# A nanobody at the strand edge of a YolD-like protein

The covered surface of the target, a YolD-like family protein from Bacillaceae, consisted of an exposed β-strand edge, parts of neighbouring strands and loops, and a small helical patch. The starting nanobody lay along this edge, using CDR3 and the framework just after it. All structures and binding outcomes here were predicted from models of the complex, not measured.

Target sequence: MQQDRGSIKWTSLMLPEHVDLLRNLWQEDKKTSKPILDPQEIEIINDQLIYAYKQQHSVALTVYKDHAVNDYIGTIIKLDKNTNHVSLQLNKYEEVTVNFKNIISISPK

Starting nanobody: QVQLQESGGGLVQAGGSLRLSCAASGINISNFDLAWYRQTPGKQRERIAIIYLDGEIDYVDSVKGRFTISRDDAKNTMYLQMNSLIPEDTAVYYCNLARTEDGITVSFWGRGTQVTVSS

Residues are numbered sequentially along each chain, not by an antibody scheme. Each round mutated the nanobody and was compared with the working design, the best one so far.

## The middle of CDR3

Round 1 introduced T105I. Binder Thr105 had formed a backbone hydrogen bond with target Thr97. Predicted affinity fell sharply, and the starting design stayed. The variant had no reliable pose, so its contacts could not be read; the lost hydroxyl or the added bulk may have been responsible.

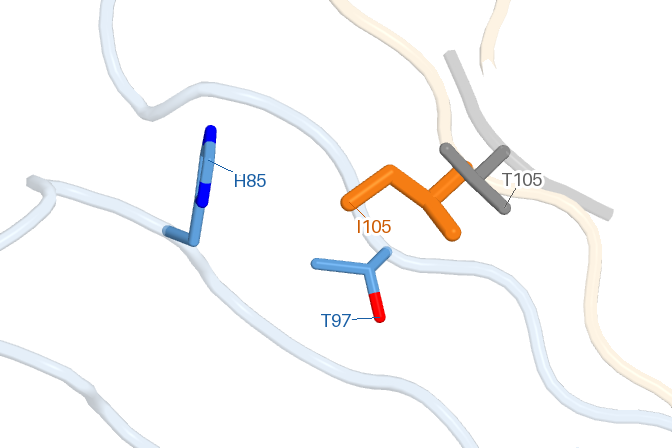
T105I beside target His85 and Thr97, with the old side chain gray, the new one orange and target residues blue. The close-ups each come from a single predicted structure, whose polar contacts are dashed; the text counts only contacts that most of the models share.

Round 2 tried I104Y, where the binder's isoleucine had rested against target Val63, Lys65 and Val98. The variant scored far below the working design and was dropped. Again the model found no convincing placement, perhaps because an aromatic ring was too large for this space.

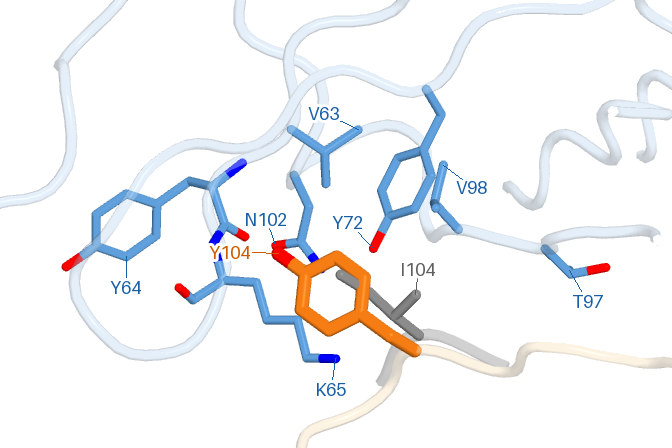
I104Y laid onto the earlier design's pose, near target Val63, Lys65, Tyr72 and Val98.

Round 3 combined D54S/I104V. Binder Asp54, in CDR2, had no consistent target contact, while Ile104 sat against target Val63, Lys65 and Val98. Computed binding went up, and both mutations entered the working design. Val104 lay against target Lys65, Tyr72 and Val98, while Ser54 made no lasting contact. A better fit of the smaller side chain was plausible, but neither mutation was tested alone.

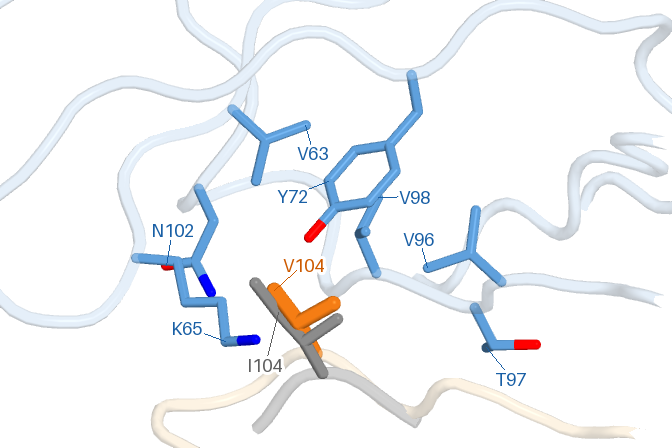
I104V among target Val63, Lys65, Tyr72 and Val98.

## The CDR3 turn and the strand edge

Round 4 made D102T. Binder Asp102 had touched target Lys65 and Asp66, hydrogen-bonded to the Asp66 backbone, and used its own backbone to bond with target Asn102. The modelled interaction got much weaker, so aspartate stayed. Threonine still touched and hydrogen-bonded to Asp66 but lacked the other contacts, suggesting that aspartate's shape or charge held the turn in place.

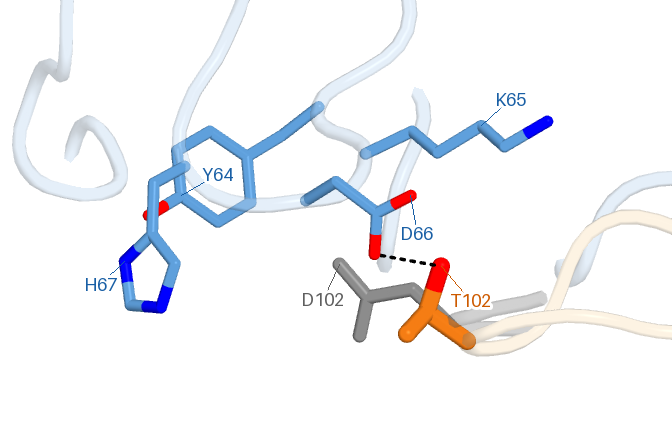
D102T near target Lys65 and Asp66.

In round 5, S107K replaced a binder serine whose backbone paired with target Glu95. Predicted affinity was essentially unchanged, and the mutation was not kept. Lysine preserved the pairing and leaned on Glu95 without forming a salt bridge. Binder Trp109 gained contact with target Tyr93, but the turn lost hydrogen bonds to target Asn99 and Asn102, possibly cancelling any benefit.

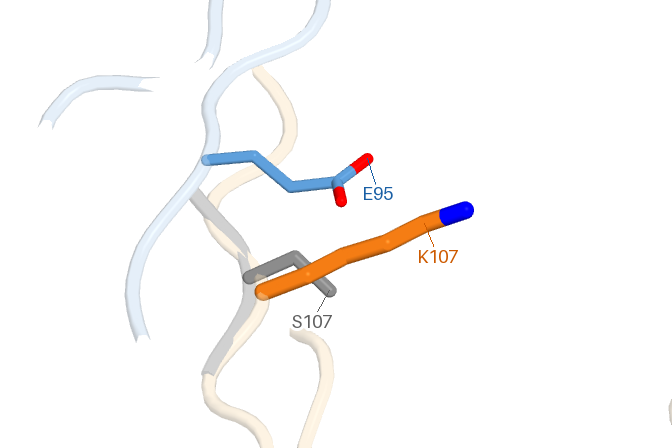
S107K next to target Glu95.

Round 6 tested G103E at a binder glycine that shared a backbone hydrogen bond with target Asn99. The mutation was predicted to be harmless but no improvement, and glycine remained. Glutamate formed a salt bridge with target Lys101 and a hydrogen bond with target Asn102. These seemed to offset the lost bonds from binder position 103 to Asn99 and from binder Asp102 to target Asn102.

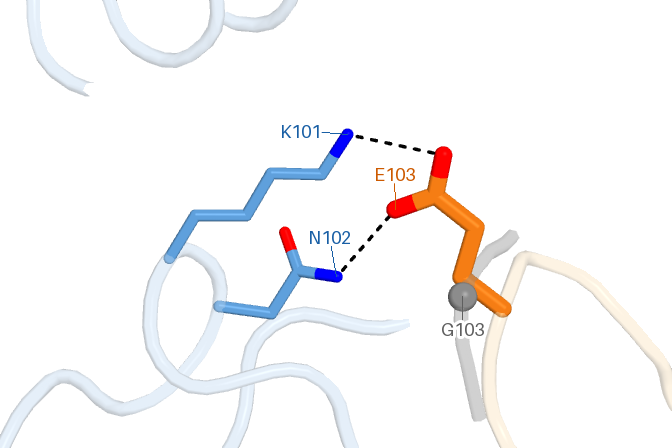
G103E with target Lys101 and Asn102.

Round 7 brought T105S to the binder residue paired with target Thr97. Computed binding went down, and threonine was retained. The backbone bond survived, so the contacts did not explain the drop. Since isoleucine had also lost ground, the site may need both threonine's hydroxyl and its strand-favoring β-branch.

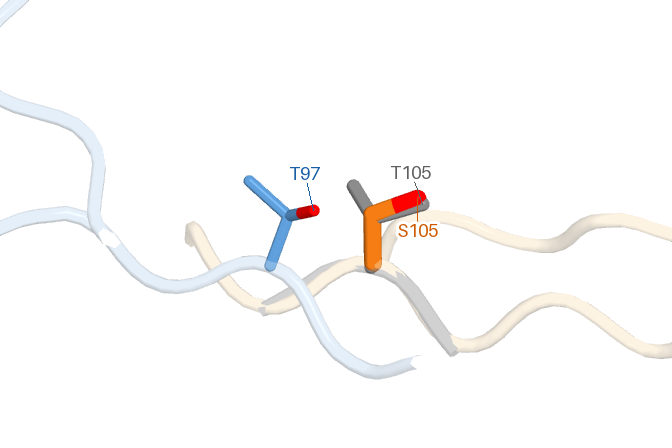
T105S opposite target Thr97.

Round 8 placed G103Y at the glycine bonded to target Asn99. Predicted affinity fell steeply, and the variant was set aside. The pose shifted, tyrosine only grazed the target around Asn99, and binder Asp102 lost its bond to target Asn102. The ring probably disturbed the turn while offering little in return.

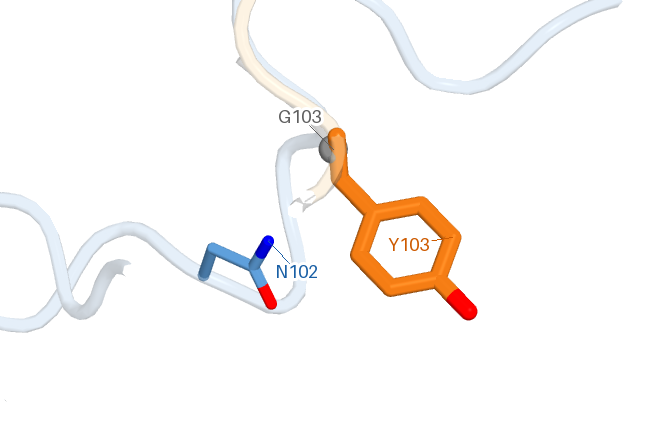
G103Y near target Asn102.

Round 9 tried G103N at the same partner of target Asn99. It scored below the working design, which stood unchanged. Asparagine merely brushed the target, and the turn's bonds to target Asn99 and Asn102 disappeared. New contacts from binder Gln3 to target Tyr93 and binder Val106 to target Glu94 did not make up the difference. Replacing this glycine apparently carried a cost that only glutamate had repaid.

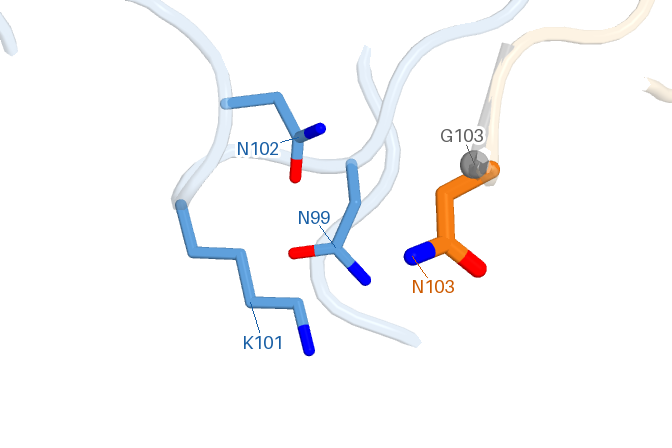
G103N near target Asn99, Lys101 and Asn102.

## Side chains around target Lys65

Round 10 introduced V104L, where the binder's valine nestled against target Lys65, Tyr72 and Val98. The modelled interaction got weaker, and valine stayed. Leucine reached the same residues, so the contacts alone gave no explanation. Together with the tyrosine result, this suggested a preference for a compact, β-branched side chain.

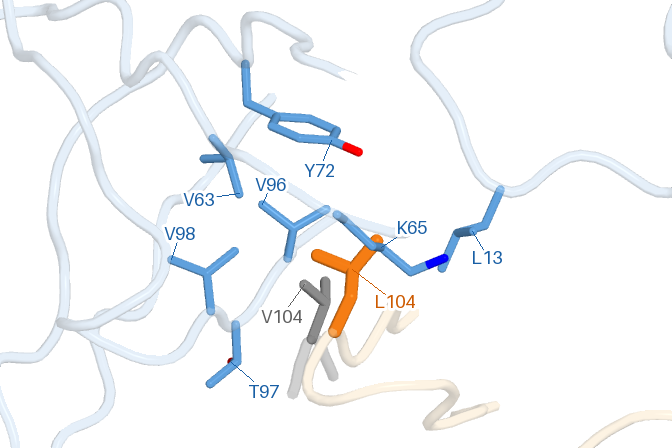
V104L among target Lys65, Tyr72 and Val98.

Round 11 paired E101H/S107E. Binder Glu101 had formed a salt bridge with target Lys65, and Ser107 a backbone bond with target Glu95. The pair was predicted to be harmful and was discarded. Histidine simply rested on Lys65, while Glu107 kept the backbone bond but brought a negative charge close to Glu95. Binder Arg111 also lost a hydrogen bond to target Tyr93. Repulsion was a reasonable suspect, though the two effects could not be separated.

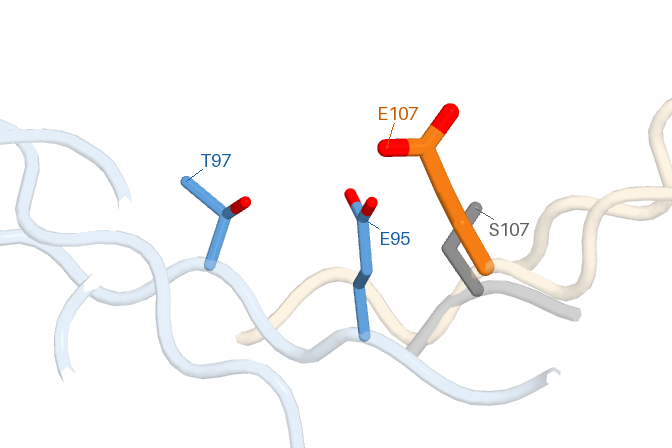
S107E beside target Glu95 and Thr97.

Round 12 made D102N at the binder aspartate that engaged target Lys65, Asp66 and Asn102. Computed binding went down heavily, and aspartate was kept. Despite its similar shape, asparagine hardly reached those residues. With threonine also far behind, the carboxylate itself seemed important, perhaps for accepting the Asp66 backbone hydrogen bond beside the positive Lys65.

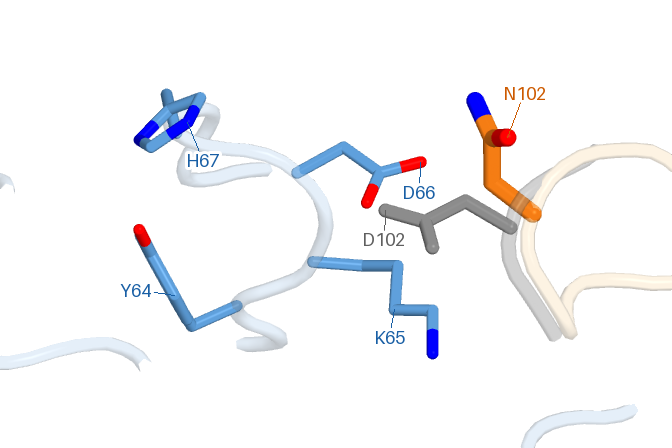
D102N near target Lys65 and Asp66.

## CDR1 and the flanks of the CDR3 turn

Round 13 tested F32N in CDR1, where binder Phe32 had no persistent contact with the target. Predicted affinity rose, and Asn32 joined the working design. It made no stable contact either, so the interface offered no explanation; an indirect effect on the nanobody's loops was possible.

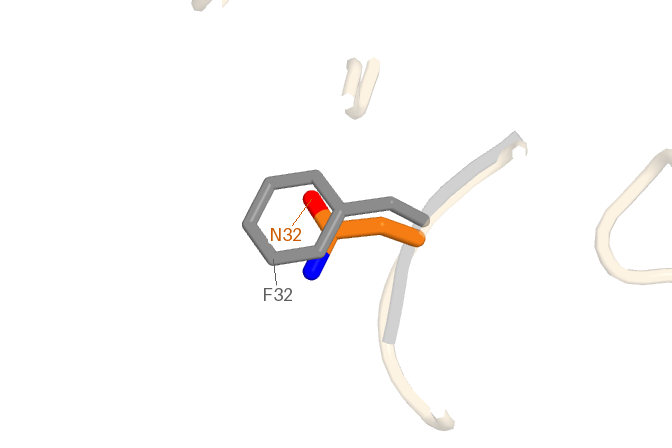
F32N, with no target residue close enough to be drawn.

In round 14, V106K replaced a binder valine that only skimmed target Glu94, Glu95 and Val96. The variant scored below the working design and was not adopted. Lysine made just glancing contacts, while binder Glu101 lost its salt bridge and Asp102 its hydrogen bonds. The long, charged side chain may have unsettled the turn from a distance.

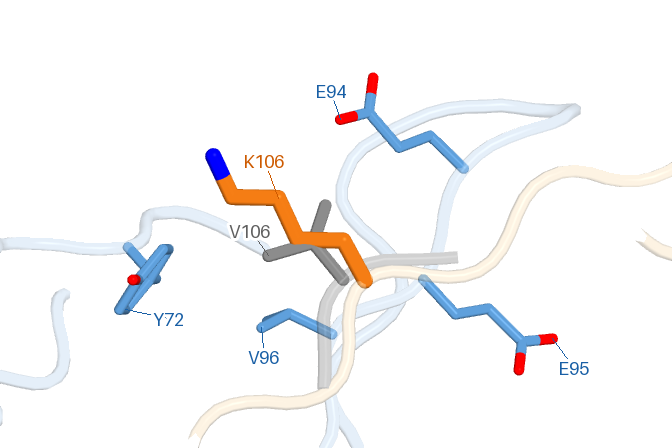
V106K near target Tyr72, Glu94, Glu95 and Val96.

Round 15 applied E101S to the binder glutamate salt-bridged to target Lys65. The modelled interaction got stronger, and the mutation was carried forward. Serine gave up the bridge and hydrogen-bonded to target Asp66, a bond histidine had not made. A small neutral donor probably suited a spot already close to the negative charges of target Asp66 and binder Asp102.

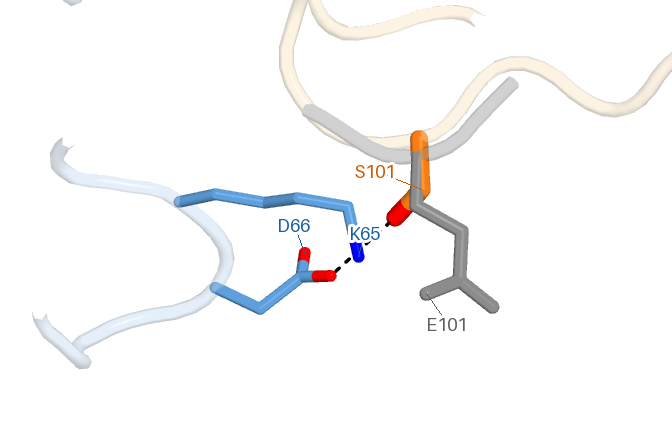
E101S with target Lys65 and Asp66.

Round 16 combined V106L/S107Y. Binder Val106 had lightly touched target Glu94 through Val96, and Ser107 had paired with the Glu95 backbone. Computed binding held about level, so neither mutation was kept. Leucine settled on Val96, and tyrosine lay on Glu95 with the backbone bond intact. Binder Trp109, however, lost its hydrogen bond and packing with Glu95, so the new contacts may only have replaced old ones.

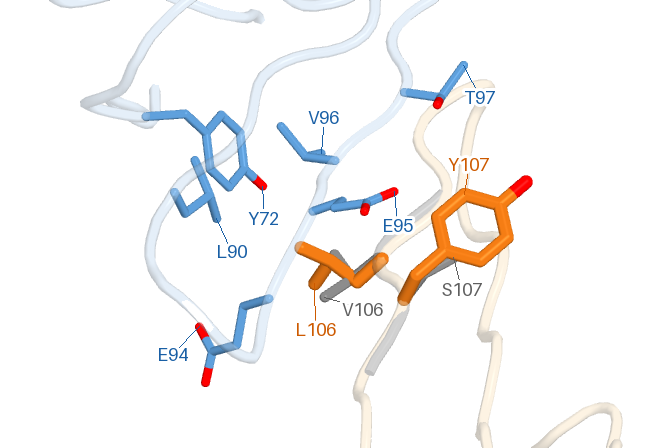
V106L/S107Y along target Glu94 to Thr97, with Tyr72 and Leu90 also drawn.

Round 17 made F108G, removing a binder ring that lay on target Glu94. Predicted affinity fell, and phenylalanine remained. Glycine scarcely reached target Tyr93, although binder Val2, Gln3 and Arg111 gained contacts with target Glu94, Tyr93 and Lys92, respectively. The lost packing and a more flexible backbone probably outweighed these.

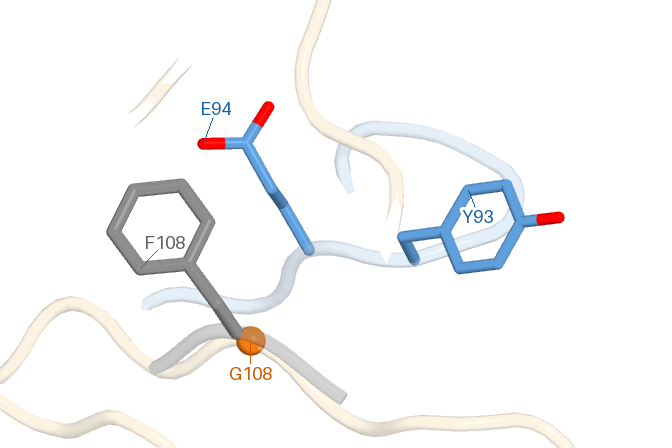
F108G near target Tyr93 and Glu94.

## The whole interface

The best design overall came from round 15 and carried F32N/D54S/E101S/I104V. Its predicted affinity was far above that of the start, and its interface was modelled with confidence.

Final nanobody: QVQLQESGGGLVQAGGSLRLSCAASGINISNNDLAWYRQTPGKQRERIAIIYLSGEIDYVDSVKGRFTISRDDAKNTMYLQMNSLIPEDTAVYYCNLARTSDGVTVSFWGRGTQVTVSS

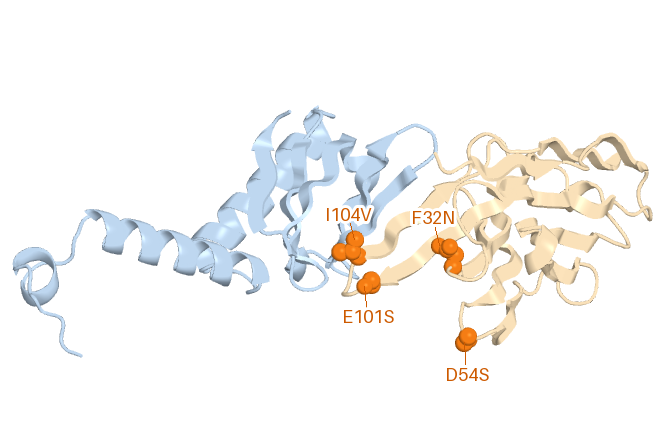
The final complex, with the target pale blue, the binder pale orange and side chains that differ from the start as orange spheres.

The predictions favored a binder that paired its backbone with the target's edge: Gly103 with Asn99, Thr105 with Thr97, Ser107 with Glu95 and Trp109 with Tyr93. Binder Phe108 covered target Glu94, Trp109 also engaged Glu95, and Arg111 rested on Tyr93.

At the turn, they favored a small hydrogen-bond donor at binder position 101, aspartate at 102 despite its nearness to target Asp66, and glycine at 103, with glutamate an even trade. Position 104 did best with compact valine against target Lys65, Tyr72 and Val98, and 105 with threonine. Position 107 accepted lysine, or tyrosine alongside Leu106, without gain. Away from the interface, Asn32 was favored, while Ser54 was never assessed alone.

The changes to avoid, by these predictions, were replacing Asp102 or Thr105, leucine or tyrosine at 104, asparagine or tyrosine at 103, lysine at 106, removing the Phe108 ring and, less certainly, placing an acid at 107 beside target Glu95.